The target is an anti-sigma factor antagonist from the Terrabacteria group of bacteria, and the sequence used may be one domain of the protein.

Target sequence: MAPISVTLARRDPPAAVVALVGEHDAYSSERLENELTVLLEEGLRIVVDLRDATFIDSTTLGVLLGARQRAEQAGLGFALVLPKDEYAQVHQILELTQLGRAFASFSSLDDGLRAARAGQAARRPSKAA

Starting binder, a 63-residue minibinder: MRKRISRALFEAAAEAVKDLKPFYGKEEIKEIAENIKEYYEETNGPDESDRRFAEEQVEEVLQ

Predicted starting complex, target first:
Amino acid sequence: MAPISVTLARRDPPAAVVALVGEHDAYSSERLENELTVLLEEGLRIVVDLRDATFIDSTTLGVLLGARQRAEQAGLGFALVLPKDEYAQVHQILELTQLGRAFASFSSLDDGLRAARAGQAARRPSKAA
Amino acid sequence: MRKRISRALFEAAAEAVKDLKPFYGKEEIKEIAENIKEYYEETNGPDESDRRFAEEQVEEVLQ
């Protein structure tokens, strides 16, 4: 079973870093959903750290989208931290599905924490061409 | 230069679009499915087996 670890970043406003390591699919997605639900109910800003995730699938993506929507509705932040390797599976599946546009995503934990603490829950939808 | 994507990655992407249809606009789903197919075909060459596989995945998304 792929590891999910939760680290509290208690600096005000408090946030939680939820790190996904390895391959995540339907077998792990229920646990991920439960962890994210508890953290959001506690009012925490969320950073999902995907730097060590080697595979995510539709069930994991669905859980992340649902959590992002809940964070946005609650006025809480939700950010992804992605591997620096742009060819990582996580980058590729987000690009292919175009779901990356739904998330505020960053290449460092510090940037993810800053965004989530600022209440950012989605990538800004409007850009100058 | 695009990196080759595996059948497993293609399947996961196609399944995500299918399972998360409410997230997308109706016409957007067709465009995304076609883009995923095009990407796979461009990076995996003209193999008939790969073409058939990609067409089957898109058909599942569009059902």
């Amino acid at each position: 079973m792929a590891p999910i670890s939760v680290t509290l970043a208690r600096r005000d406003p408090p946030a939680a870093v939820v790190a996904l390591v390895g391959e995540h699919d339907a077998y792990s997605s229920e646990r991920l959903e439960n962890e994210l639900t508890v953290l959001l109910e506690e009012g925490l800003r969320i950073v999902v750290d995907l730097r060590d995730a080697t595979f995510i699938d539709s069930t994991t993506l669905g859980v992340l989208l649902g959590a992002r929507q809940r964070a946005e509705q609650a006025g809480l932040g939700f950010a992804l931290v992605l591997p620096k390797d742009e060819y990582a599976q996580v980058h590729q599946i987000l690009e292919l599905t175009q779901l990356g546009r739904a998330f505020a995503s960053f290449s460092s934990l510090d940037d993810g924490l800053r965004a989530a603490r600022a209440g950012q829950a989605a990538r800004r939808p409007s850009k100058a061409a | 230069m695009r990196k080759r994507i595996s059948r497993a990655l293609f399947e996961a992407a196609a399944e995500a679009v299918k399972d998360l249809k409410p997230f997308y606009g109706k016409e957007e789903i067709k465009e995304i499915a076609e883009n995923i197919k095009e990407y796979y075909e461009e990076t995996n060459g003209p193999d008939e087996s790969d073409r058939r596989f990609a067409e089957e995945q898109v058909e599942e998304v569009l059902q």

The site spans the target's helical residues around S58 to L65 and Q89 to L99, together with nearby loops. The binder meets it with its N-terminal loop, its first two helices and the loop joining them. Every structure and outcome here is computed, and nothing has been measured in the lab. A script chooses the mutations, and each mutant is built from and compared with the working design, meaning the best one so far.

V17I, L20V and I32Y together in the binder: predicted to be a far poorer binder than the working design. Originally V17 rests against the target's T97, L20 against G62, and I32 against T97 and Q98. The mutant cannot be placed reliably on the target. Extra bulk near T97 or shorter reach toward G62 could be responsible, but the mutations cannot be judged separately.

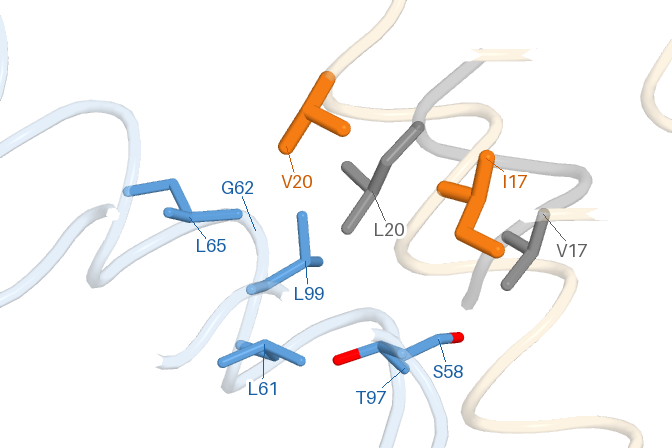
Binder mutations L20V and V17I near target S58, G62, L65 and T97, with old side chains gray, new ones orange and target residues blue. Throughout, dashed lines are the polar contacts of just the one model drawn; a bond that most other predictions lack is treated as absent in the text.

With A13S in place, the target is predicted to be engaged far worse than by the working design. The methyl group of A13, in helix 1, touches the target's L96, while the serine mutant has no dependable binding mode. A hydroxyl may be unwelcome beside leucine when the surrounding binder residues stay as they are.

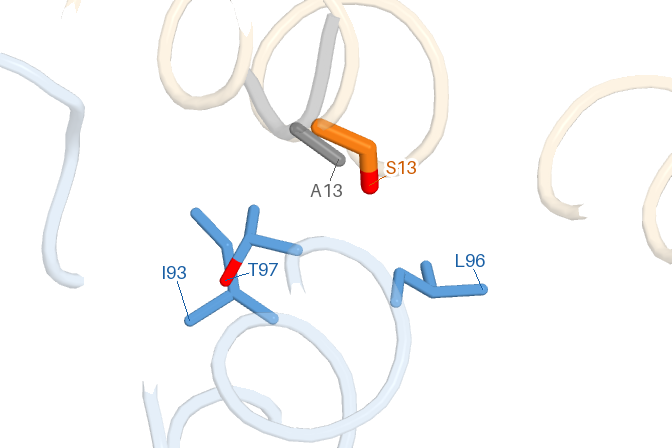
A13S laid onto the earlier pose, with target I93, L96 and T97.

A13W is predicted to be strongly unfavorable. It replaces the same small contact with target L96 by a large indole ring, and no convincing complex emerges. There is probably too little room between the helices.

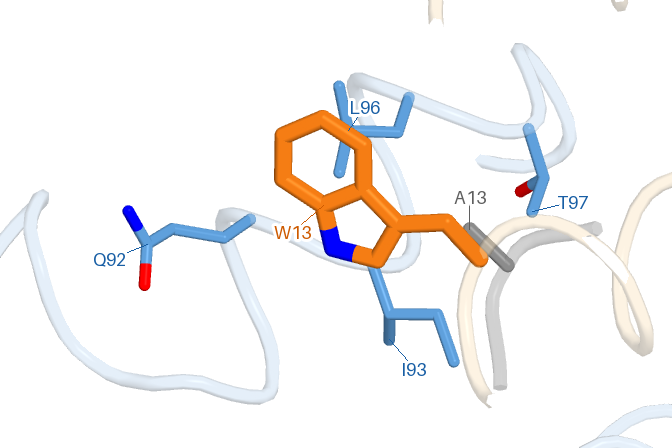
A13W laid onto the earlier pose, with target Q92, I93, L96 and T97.

L9H, A13S and E15N together: likely on par with the working design, which is kept. In helix 1, L9 lies against the target's Q89, Q92, I93 and L96, whereas H9 meets F55 and Q89. S13 retains the L96 contact, and N15 only grazes S58, which E15 leans on. Elsewhere, binder I5 moves from L96 to Q92, D19 settles against S58, and L20 leaves G62. This shifted fit may be why serine is tolerated here, so the cost of A13S appears to depend on its neighbors.

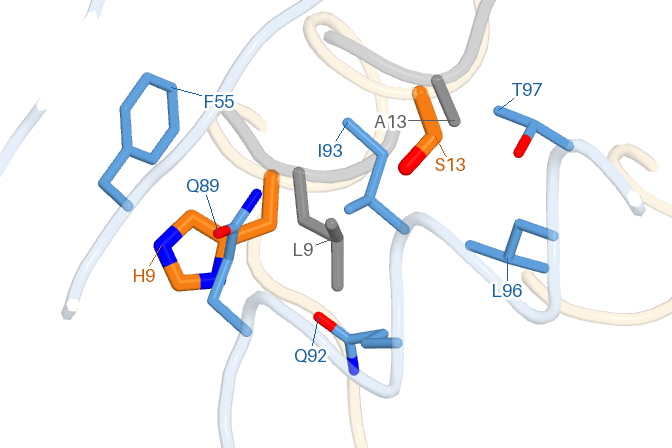
L9H and A13S with target F55, Q89, Q92, I93 and L96.

With K3I, predicted engagement is far worse than with the working design. K3, in the N-terminal loop, lies along the target's Y87, and the isoleucine version yields no trustworthy pose. A long, flexible, positively charged side chain may suit that aromatic ring better than a short branched one.

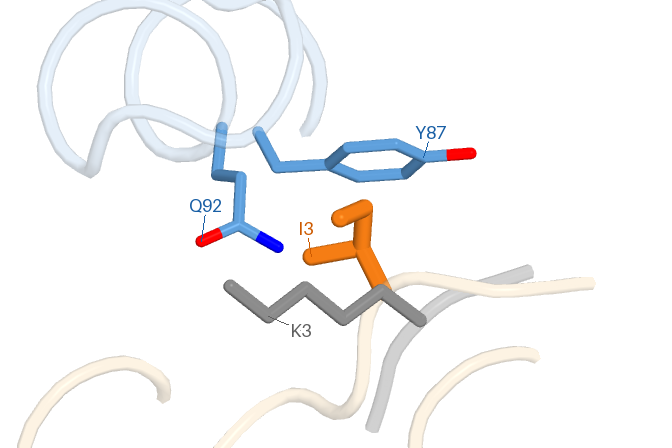
K3I laid onto the earlier pose, with target Y87 and Q92.

I32L is computed to be highly unfavorable. I32 reaches from helix 2 to the target's T97 and Q98, but with leucine the binder's position becomes uncertain. The two residues are isomers, which suggests that the position of the branch matters.

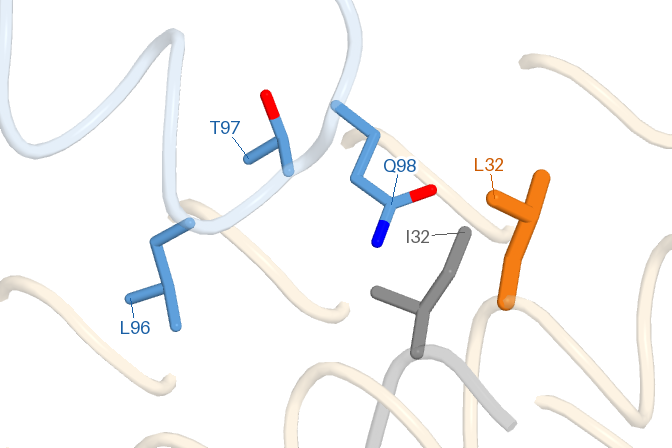
I32L with target L96, T97 and Q98.

I5V in the binder: predicted to bind much more weakly than the working design. I5 covers part of the target's L96 from the N-terminal loop. Valine is one carbon shorter and may cover it less well, although the prediction is too unsure to show where it sits.

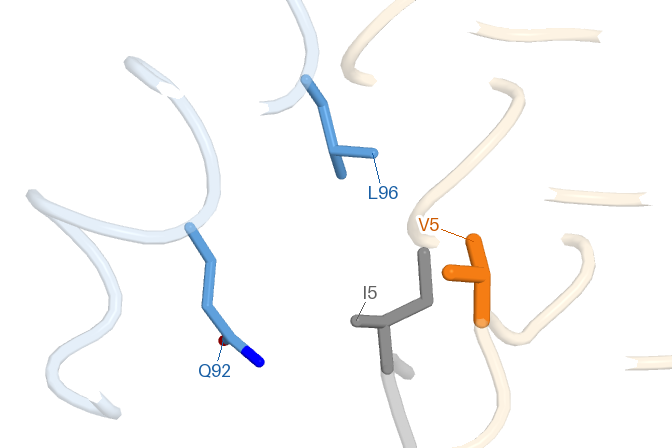
I5V with target Q92 and L96.

With D19P, the target is expected to be held far less well than by the working design. D19 hydrogen-bonds to the target's S58, and the mutant finds no clear docking position. Proline cannot make that side-chain bond and tends to distort helices, so either effect could contribute.

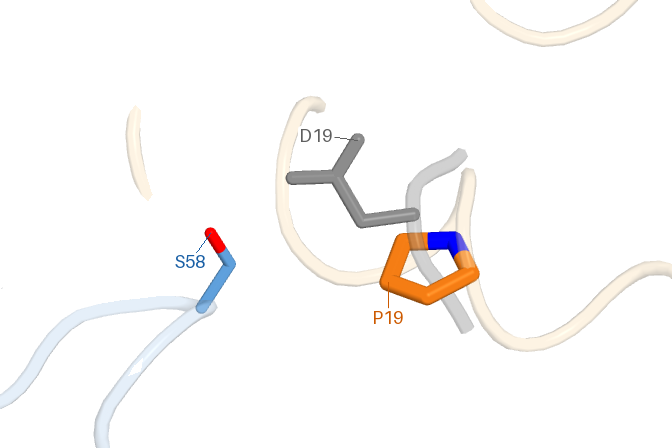
D19P laid onto the earlier pose, with target S58.

E28L has a large unfavorable effect on predicted binding. E28, in helix 2, forms a salt bridge with the target's R101. Leucine has no charge to offer the arginine, a plausible reason why no reliable complex forms in this background.

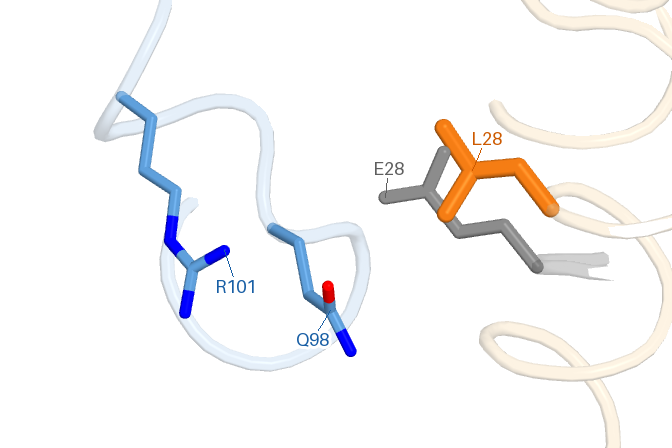
E28L with target Q98 and R101.

Y24H in the binder: likely far poorer than the working design. From the loop between the helices, Y24 hydrogen-bonds to the backbone of the target's T97 and rests on L99. The histidine mutant cannot be positioned with confidence. Its shorter, more polar side chain probably cannot do both jobs.

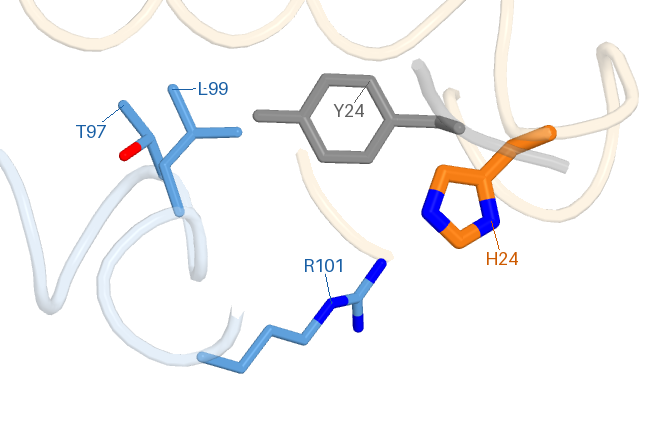
Y24H laid onto the earlier pose, with target T97, L99 and R101.

With A12W, modelled engagement falls far below that of the working design. A12, in helix 1, only brushes the target's F55 and I93, and the tryptophan mutant has no well-defined pose. Whatever space lies there may be too small or the wrong shape for a fused ring.

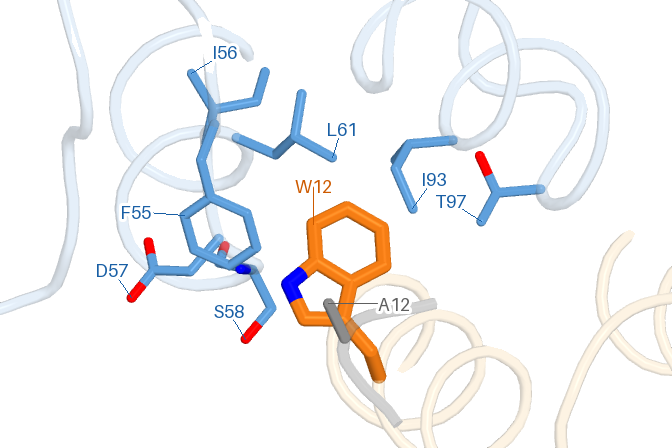
A12W with target F55, I56, D57, L61 and I93.

A16I is predicted to be favorable, and it becomes the working design. A16, in helix 1, touches only the target's S58. Isoleucine keeps that contact and also reaches L61, I93 and T97, although binder L20 loses touch with G62. The branched side chain appears to fill a largely hydrophobic hollow that alanine leaves open.

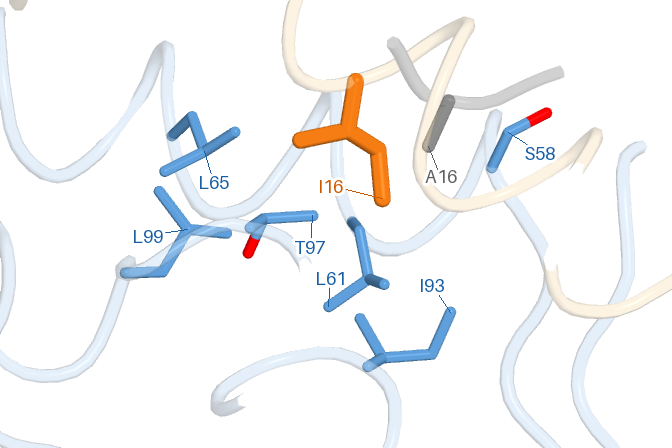
A16I with target S58, L61, I93 and T97.

K3R, L9F and I36F together: expected to be a far poorer binder than the working design, which now carries I16. K3 contacts the target's Y87, L9 the patch from Q89 to L96, and I36, in helix 2, L96. No credible arrangement is found for the mutant. The new rings may crowd L96, but no mutation can be singled out.

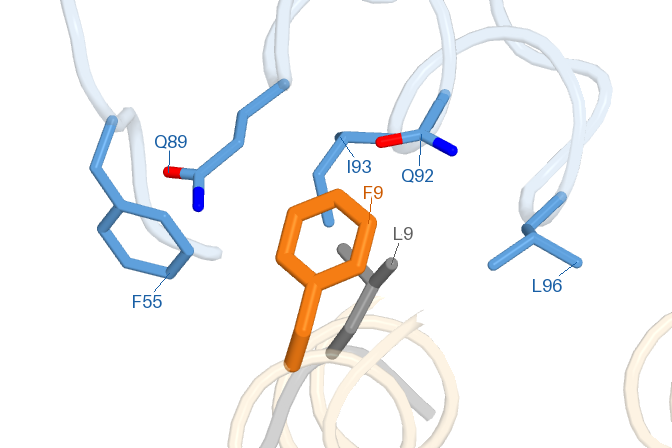
L9F with target F55, Q89, Q92, I93 and L96.

With M1Q, the target is predicted to be engaged better than by the working design, and the mutation is carried forward. Methionine and glutamine at the binder's N-terminus make the same backbone hydrogen bond to the target's Y87, so the contacts do not explain the gain.

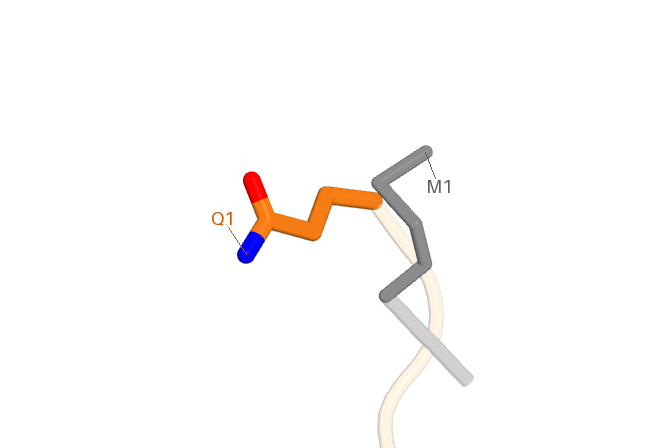
M1Q, with no target residue near enough to draw.

R2S is computed to be strongly unfavorable. Neither arginine nor serine at this loop position keeps a lasting contact with the target. An indirect effect on the loop's shape or charge is possible, but the contacts offer no explanation.

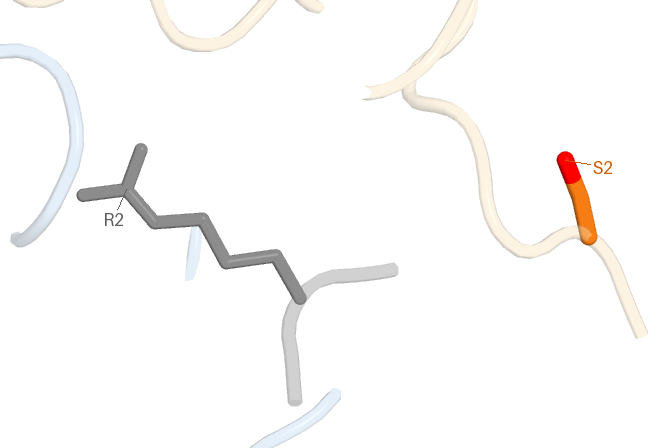
R2S with the old binder laid onto the new pose and no target residue near enough to draw.

K3L in the binder: likely much poorer than the working design. Leucine preserves lysine's contact with the target's Y87 and adds one with Q92, so extra contact does not guarantee a better prediction. Together with K3I, this suggests that lysine's charge or length matters here.

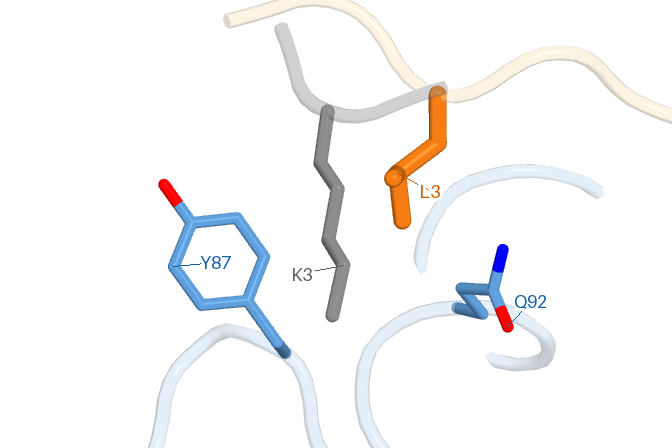
K3L with target Y87 and Q92.

With A12F, the target is expected to be engaged about as well as by the working design, and the mutation is not kept. Where A12 now only skims the target's I93, phenylalanine meets F55, I56, D57 and I93. Meanwhile the salt bridge from binder E28 to target R101 disappears, perhaps offsetting the added packing. A single ring evidently fits, though tryptophan was tried on an earlier design and is not strictly comparable.

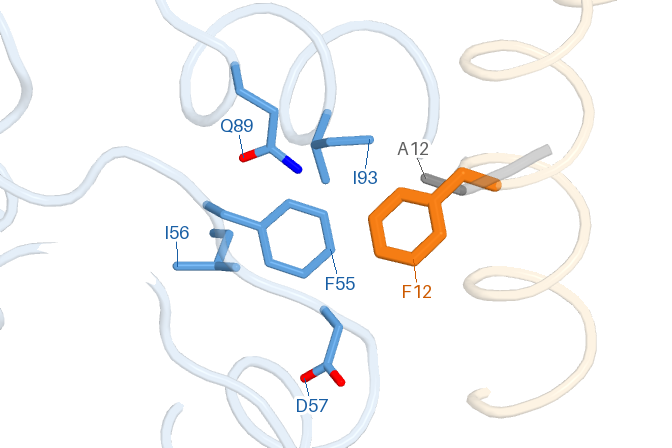
A12F with target F55, I56, D57, Q89 and I93.

A12Q, E31A and P46N together are predicted to be favorable, and all three enter the working design. In place of alanine's faint contact with the target's I93, Q12 lies against F55 and hydrogen-bonds to Q89. Glutamine seems suited to this mixed surface, with a nonpolar stem and a polar tip. Binder positions 31 (helix 2) and 46 (a loop) make no persistent target contact before or after. Q12 is therefore a plausible source of the gain, but it is never tested alone.

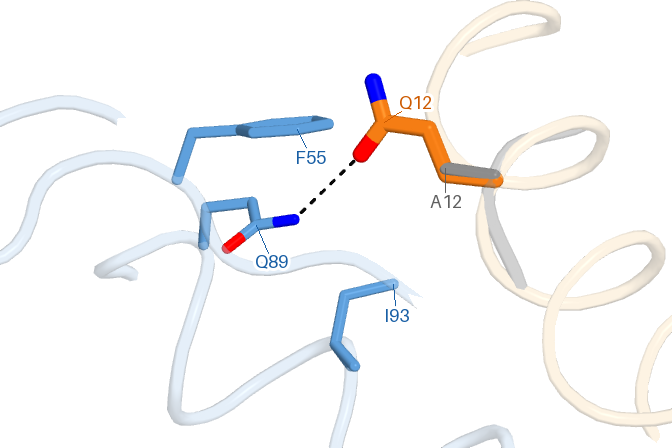
A12Q with target F55, Q89 and I93.

N35K in the binder: likely on par with the working design, which stays unchanged. Asparagine and lysine at this helix 2 position both merely graze the target's Q98, so the added charge seems to find little to do.

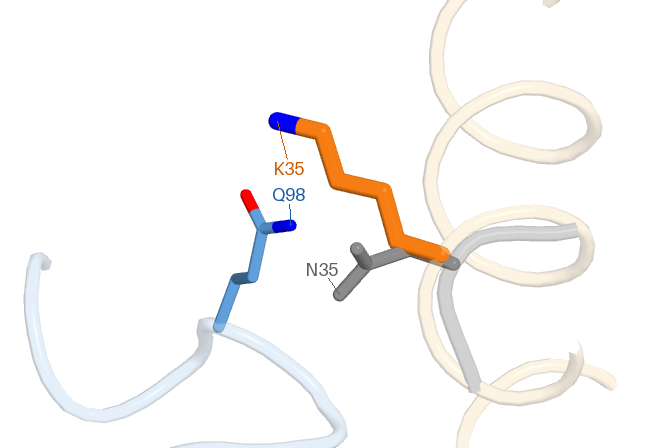
N35K with target Q98.

The best design overall carries M1Q, A12Q, A16I, E31A and P46N. It is predicted to bind far better than the starting design, and its interface is modelled with confidence.

Final binder: QRKRISRALFEQAAEIVKDLKPFYGKEEIKAIAENIKEYYEETNGNDESDRRFAEEQVEEVLQ

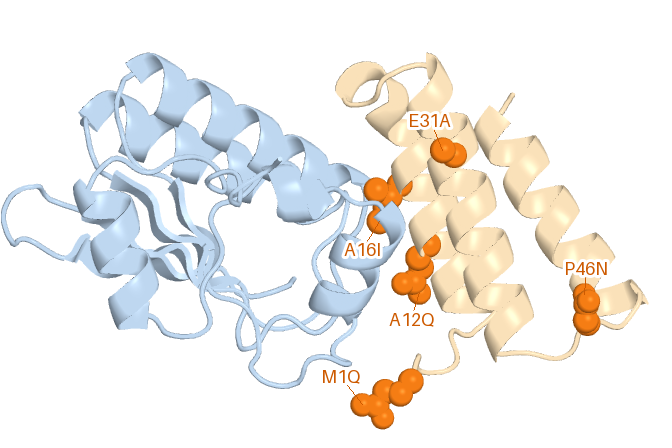
The whole final complex, with the target pale blue, the binder pale orange and side chains that differ from the start as orange spheres.

The predictions favor a binder that closely covers the target's L61, I93, L96 and T97. A branched hydrophobic residue at binder position 16 gives the clearest gain at this surface. Binder I5, L9, A13, I36 and Y39 surround L96, with position 13 best kept small, while V17 meets T97, I32 meets Q98 and F23 meets L65. Shape appears to matter, since even I5V and I32L are strongly disfavored.

Around that core, the predictions favor lysine at binder position 3 against Y87, aspartate at 19 bonding to S58, and tyrosine at 24 reaching the T97 backbone and L99. Glutamine at 12, beside F55 and Q89, is supported as part of a combination. Q1 and R2 are preferred for reasons the contacts leave open, and E28 is worth keeping although its salt bridge is absent from the final model. The changes to avoid are tryptophan at 12 or 13, serine alone at 13, proline at 19, histidine at 24, and the aliphatic replacements tried for K3 and E28.